# Exploring substitutions in a nanobody against a HicB-like antitoxin

The target is a HicB-like antitoxin domain-containing protein from Pseudomonadota.

Target sequence: MRYPIAIEIGTGETAYGIVVPDLPGCFSAGDTLDEAVVGAGEAVTGWIEAMPGAGGVVPAASAMAAIQGEPAYAGWLFDVVVVEPTDYSGIG

Starting nanobody, numbered sequentially along the chain: EVQLVESGGGLVQAGGSLRLFCAASGFTLSSYVMAWLRQAPGKRREWVALIFTKGLTIYADSVKDRFTISRDNAKNTVSLQMNSLKPEDTAIYFCARVSGHEFGLWGQGTQVTVSS

Backbone model:
């Protein structure tokens, strides 16, 4: 599964912040881009695993263009997080 | 020593308002993604609101449009304005610094009790 992420660019004095717009409450932060991105992957995995049950519970990923068009993310960096869809398949 | 200290909790009637404060020491609060969390009796700790280093705010659906997170860089504080309070908002509220997908530093918390 692939989810677009929005990245608030950090500096030597400010942290990177990450939002996963399609997954409410899924976010990450880090002192480096790598730390924040690794954390985002862990956050998405944990989010999906906490949403067991009826099919269609896991939100579909938005198109990247829709995320890039959000005014709230003006000046942010955009990327994709790839996660294994274990809960999506229903395999337990 | 880095530290977060929450204050402003108390007893309030349903429909009322309350403002929580979080003072940071040992680090610059605006350099980090900061959060308010809460833990109701018998429940796990949940996030309530986030503020990113450049000011973007994000809220849990349960508090959206009622709570406002803000930051005062001069005082090195983050605050939570809570309006239209409900008994379900009764919890210990914590200020926290986001680290990875977790909260690496948080304070002792401040109790908010909303009477029906």
């Amino acid at each position: 599964m692939r989810y677009p992420i929005a990245i608030e660019i950090g500096t030597g004095e400010t942290a990177y912040g990450i939002v996963v717009p399609d997954l409410p409450g899924c976010f990450s932060a880090g002192d480096t881009l790598d730390e924040a991105v690794v954390g985002a992957g862990e956050a998405v995995t944990g989010w999906i695993e906490a949403m067991p049950g009826a099919g269609g519970v896991v939100p579909a990923a938005s198109a990247m263009a829709a995320i890039q068009g959000e005014p709230a993310y003006a000046g942010w960096l955009f990327d994709v997080v790839v996660v294994e869809p274990t809960d999506y398949s229903g395999i337990g | 020593e880095v530290q977060l200290v929450e204050s402003g909790g108390g007893l309030v009637q349903a429909g009322g308002s309350l403002r929580l404060f979080c003072a940071a020491s040992g680090f610059t609060l605006s350099s980090y993604v900061m959060a308010w969390l809460r833990q109701a009796p018998g429940k796990r700790r949940e996030w309530v609101a986030l503020i990113f280093t450049k000011g973007l705010t994000i809220y849990a659906d349960s508090v959206k449009d009622r709570f406002t997170i803000s930051r005062d860089n001069a005082k090195n504080t983050v605050s939570l304005q809570m309006n239209s309070l409900k008994p379900e908002d009764t919890a210990i509220y914590f200020c926290a610094r986001v680290s990875g997908h977790e909260f690496g530093l948080w304070g002792q918390g401040t109790q908010v009790t909303v009477s029906s």

All structures and binding outcomes here are computer predictions, not measurements.

## Step 1: Y32R, F52P, T53V, L56F

The binder changes Y to R at position 32, F to P at 52, T to V at 53 and L to F at 56. The predicted effect is strongly negative. In CDR2, F52 lies across the target's E8, G17, I18, V19 and W76, whereas proline reaches only W76. V53 lacks the hydroxyl that hydrogen-bonds to target E8. These losses probably outweigh the new salt bridge from R32 to target D31.

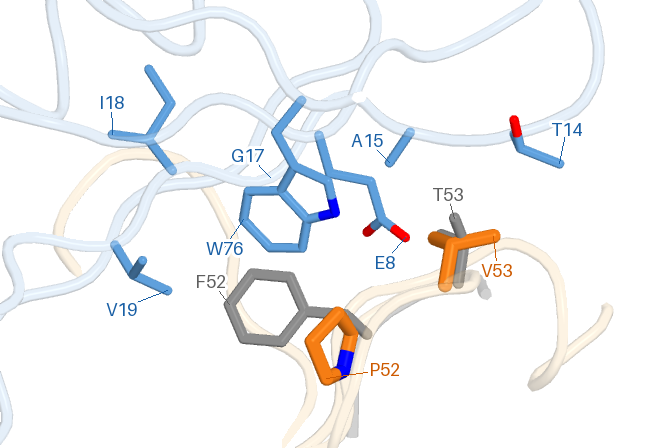
F52P and T53V near target E8, V19 and W76, with old side chains gray, new ones orange and target residues blue. The close-ups each come from a single predicted structure, whose polar contacts are dashed; only those that persist from model to model count as bonds in the text.

## Step 2: L56D, V98D, G100R, F103S

The starting design remains the parent, and takes L to D at position 56, V to D at 98, G to R at 100 and F to S at 103. The modelled interaction gets much weaker. In CDR3, V98 and F103 normally cover the target's F27 ring, and both polar replacements let go of it. D56 only grazes the target, and the pose shifts. R100 gains a salt bridge to target E42, but its own effect is hidden among these changes.

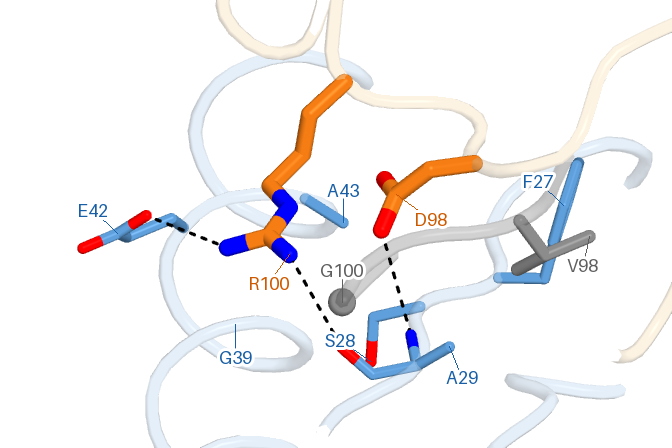
G100R and V98D near target F27, A29 and E42, with the old binder laid onto the new pose.

## Step 3: L56F, G100E

With L to F at position 56 and G to E at 100, the design comes out behind in the prediction. F56 keeps leucine's contacts with target A72, Y73 and W76, and E100 keeps glycine's backbone hydrogen bonds to target S28 and A29. However, the new carboxylate sits near target E42, making charge repulsion the likelier cause.

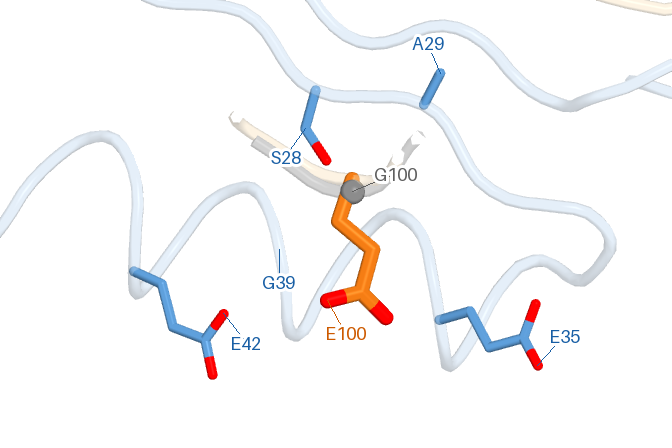
G100E beside target S28, A29 and E42.

## Step 4: Y32N, F52S, G55P, L56E

Changing Y to N at position 32, F to S at 52, G to P at 55 and L to E at 56 is predicted to impair binding severely. No reliable pose emerges, so there are no new contacts to read. Plausibly, CDR2 suffers from losing hydrophobic side chains while proline constrains its backbone.

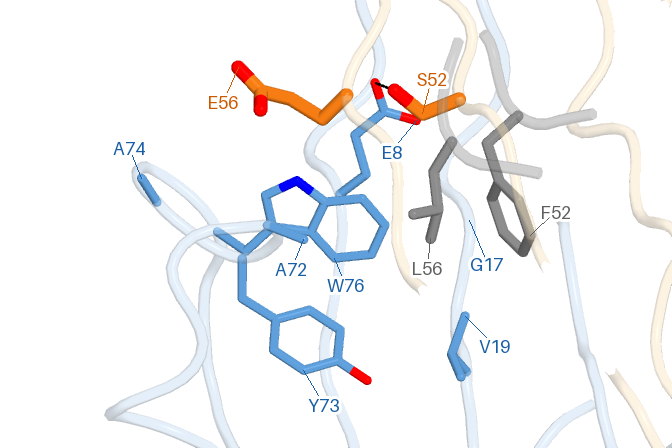
F52S and L56E with target V19, Y73 and W76.

## Step 5: S31I, L56R

The substitutions are S to I at position 31 and L to R at 56, and their predicted effect is negative. In CDR1, I31 rests against target E13 and T14 but cannot make serine's hydrogen bond to the E13 backbone. R56 hydrogen-bonds to the target's A72 backbone, yet brings a charge against Y73 and W76. Either change could be responsible.

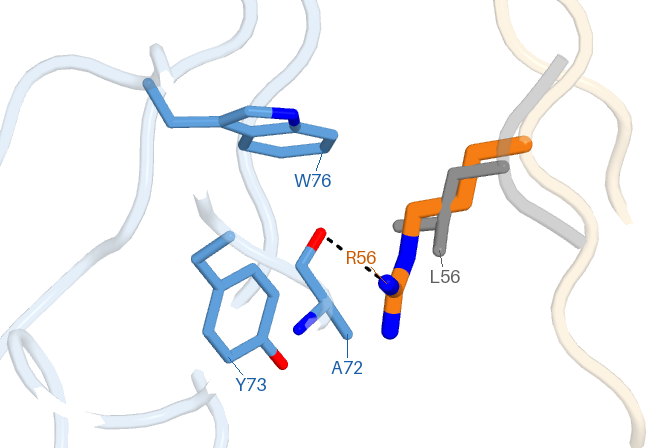
L56R beside target A72, Y73 and W76.

## Step 6: L56I, I58T

After L to I at position 56 and I to T at 58, the modelled interaction gets weaker. I56 touches only target W76. The smaller, more polar T58 leaves target V19, and binder F52 loses that contact too, which suggests that V19 needs hydrophobic cover.

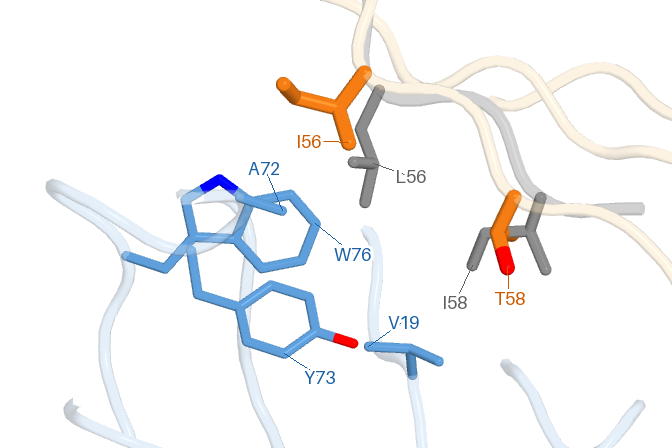
L56I and I58T near target V19 and W76.

## Step 7: F52M, K54W, G55K, G100T

This step combines F to M at position 52, K to W at 54, G to K at 55 and G to T at 100. It comes out far behind in the prediction. The model cannot place the binder with confidence, so the cause is uncertain, though both the F52 ring and the positive charge at 54 are gone from beside target E8.

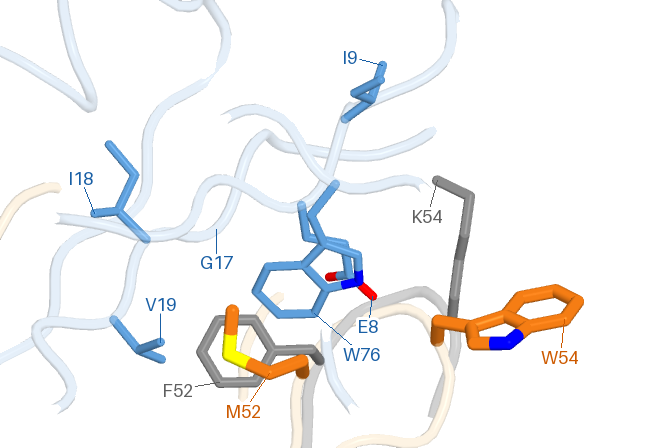
F52M and K54W with target E8, I9 and V19.

## Step 8: F52T, G100Y

For F to T at position 52 and G to Y at 100, the predicted effect is strongly negative. Again the pose is unresolved. Threonine is too small to span the surface that F52 covers, a likely explanation, although tyrosine's bulk may contribute.

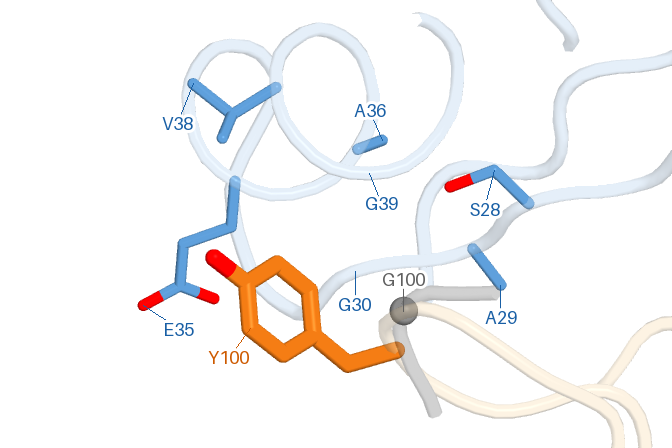
G100Y with target S28, A29, E35 and G39.

## Step 9: K54R, L56A, H101N, E102N

Changing K to R at position 54, L to A at 56, H to N at 101 and E to N at 102 is predicted to improve binding. R54 keeps lysine's hydrogen bonds to target E8 and I9 and adds a salt bridge to E8. N101 lies along the target helix at G39, E42 and A43, without histidine's hydrogen bond. N102 makes no stable contact, but losing a negative charge may suit this acidic target. A56 retains only target W76, so leucine's wider reach appears dispensable. No single substitution can be credited, and all four enter the new parent.

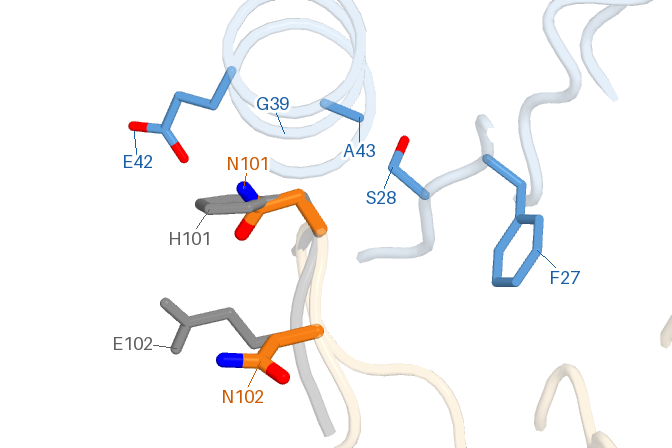
H101N and E102N near target G39, E42 and A43.

## Step 10: G100F, F103Y

With G to F at position 100 and F to Y at 103, the modelled interaction gets weaker. F100 spreads over target E35, V38, G39 and E42, but Y103 hardly reaches target F27, and binder V98 loses F27 and S28. The added helix contacts apparently do not repay the looser hold on F27.

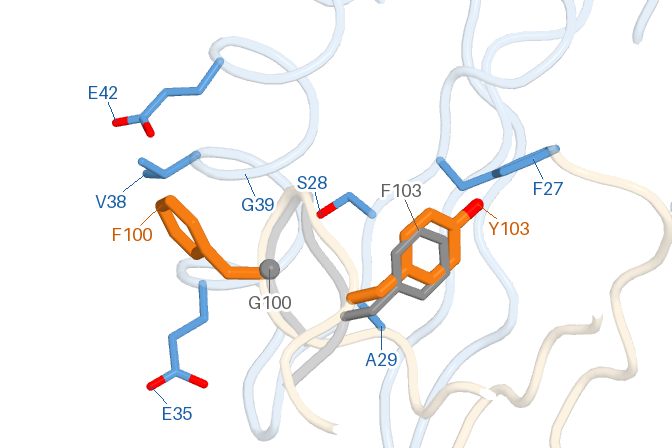
G100F and F103Y near target F27, V38 and E42.

## Step 11: Y32F, L50F

The pair Y to F at position 32 and L to F at 50 comes out far behind in the prediction. Position 32 has little contact to lose. F50 still meets target F27, but the binder's framework W47 no longer does, suggesting that the larger side chain crowds this site.

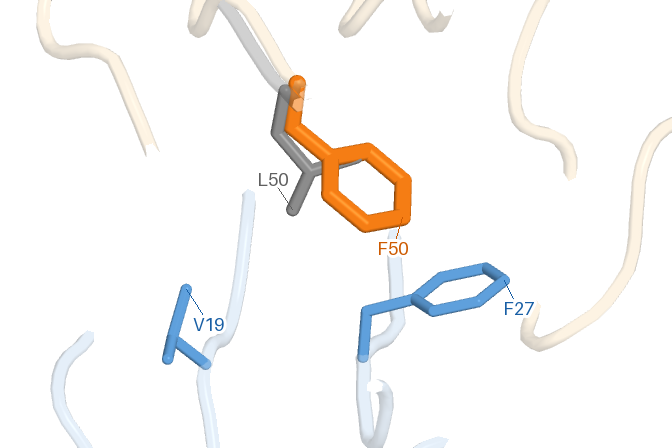
L50F beside target V19 and F27.

## Step 12: L50A, F103Y

Now the binder changes L to A at position 50 and F to Y at 103, and the predicted effect is positive. Binder A50 still touches target F27 and seems to make room, since binder F52 now reaches that ring too. Y103 contacts F27 while hydrogen-bonding to the target's G25 backbone. That bond is absent in step 10, so tyrosine's value probably depends on its surroundings. Both substitutions are carried forward.

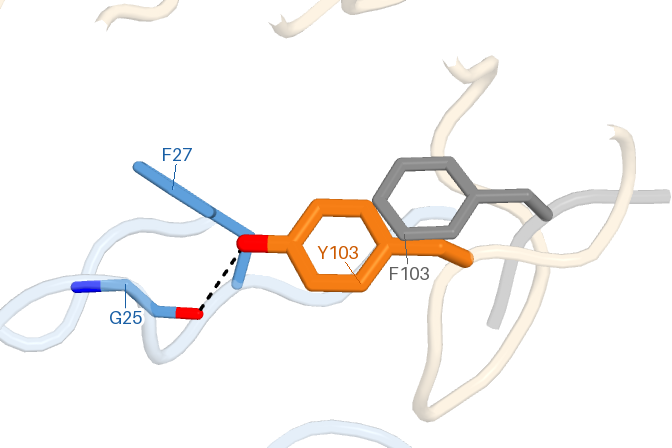
F103Y beside target G25 and F27.

## Step 13: F52W, V98P, G100N, Y103N

Together, F to W at position 52, V to P at 98, G to N at 100 and Y to N at 103 are predicted to impair binding greatly. W52 keeps phenylalanine's contacts, so the visible damage lies in CDR3. P98 loses target S28 and A29, N100 loses the backbone bond to A29, and N103 leaves G25 and F27.

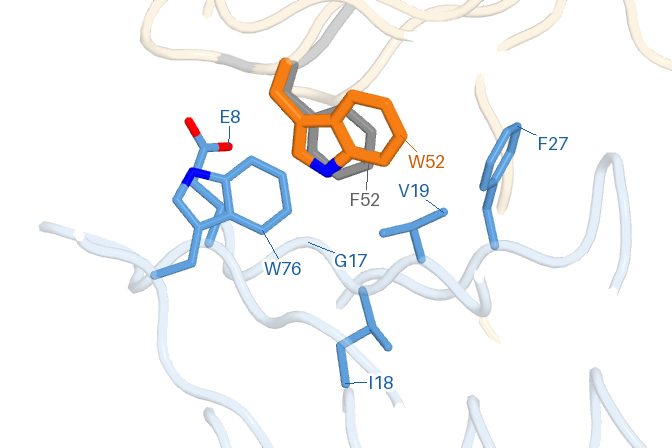
F52W among target E8, V19, F27 and W76.

## Step 14: V33A, G100R

With V to A at position 33 and G to R at 100, the modelled interaction gets stronger. V33 only brushes target G17, so shortening it gives up little. R100 forms a salt bridge with target E42, touches G39 and hydrogen-bonds to S28. Binder S99 and N102 also gain backbone pairing with the target strand at A29 and F27, respectively. Unlike in step 2, arginine arrives with the hydrophobic cover of F27 intact, which may explain the difference. This design becomes the parent.

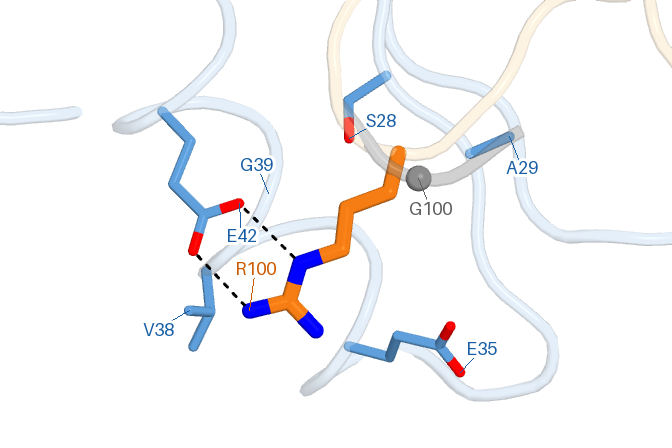
G100R beside target S28, G39 and E42.

## Step 15: Y32F, R100K

Changing Y to F at position 32 and R to K at 100 leaves predicted binding about the same. F32 touches target A15 as tyrosine does, and K100 preserves the salt bridge to target E42, so either positive side chain seems to serve. The tolerance of F32 also points to F50 as the problem in step 11. The parent is kept.

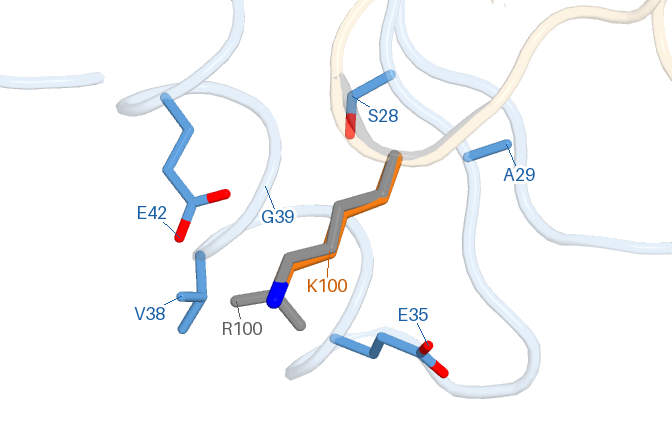
R100K beside target S28, G39 and E42.

## Step 16: F52W, T53I, S99K, Y103F

The binder takes F to W at position 52, T to I at 53, S to K at 99 and Y to F at 103. It comes out far behind in the prediction. W52 loses contact with target E8, I53 loses the side-chain hydrogen bond to E8, and F103 loses the bond to target G25. K99 keeps its backbone pairing, but binder N102 leaves target A43 and framework R44 leaves target P52. The cost may well be shared.

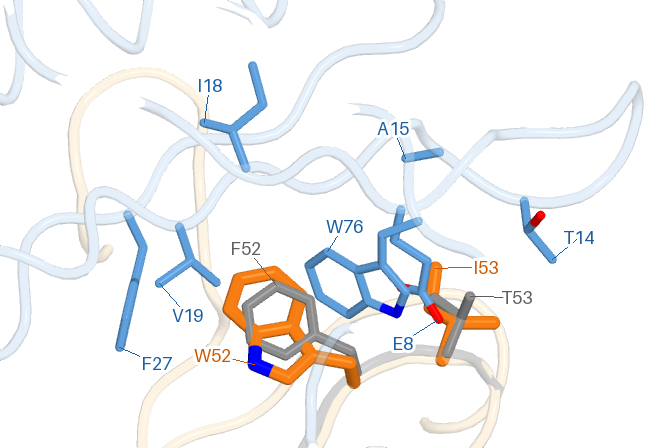
F52W and T53I near target E8, T14 and W76.

## Step 17: N102K, Y103F

For N to K at position 102 and Y to F at 103, the predicted effect is negative. In the parent, N102 hydrogen-bonds to the target backbone at F27 and A43, linking strand and helix, whereas K102 makes no lasting contact. F103 still touches target F27 but has no hydroxyl for G25. These missing bonds likely account for the decline.

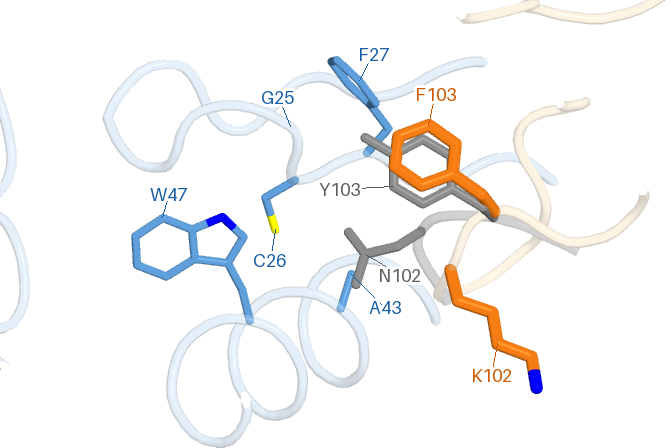
N102K and Y103F near target G25, F27 and A43.

## What this target wants from a binder

The best design comes from step 14 and is far ahead of the start in predicted binding, with a confidently modelled interface. It carries V33A, L50A, K54R, L56A, G100R, H101N, E102N and F103Y.

Final sequence: EVQLVESGGGLVQAGGSLRLFCAASGFTLSSYAMAWLRQAPGKRREWVAAIFTRGATIYADSVKDRFTISRDNAKNTVSLQMNSLKPEDTAIYFCARVSRNNYGLWGQGTQVTVSS

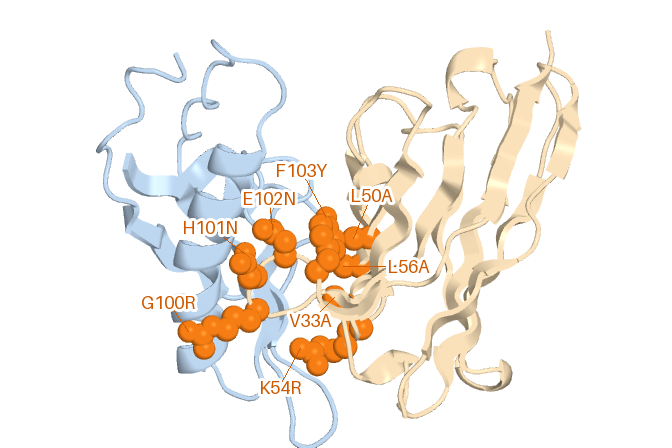
The whole final complex, with the target pale blue, the binder pale orange and side chains that differ from the start as orange spheres.

The predictions favor hydrophobic cover for the target's F27 and V19, supplied by binder W47, F52, I58, V98 and Y103, with a small residue at 50 apparently leaving room. Every design that replaces F52 does much worse, although each carries other substitutions too.

Around this core, they favor positive side chains facing the target's glutamates: R54 at E8, and arginine or lysine at 100 for E42. Hydrogen-bonding side chains complete the interface, with binder T53 reaching target E8, and S31, N102 and Y103 reaching the target backbone. CDR3's own backbone pairs with the target strand from F27 to A29.

The predictions argue against a negative charge at binder position 100, a bulky ring at 50, polar replacements at 58 or 98, small side chains at 52 or 103, and substitutions that give up the hydrogen bonds at 53 and 102.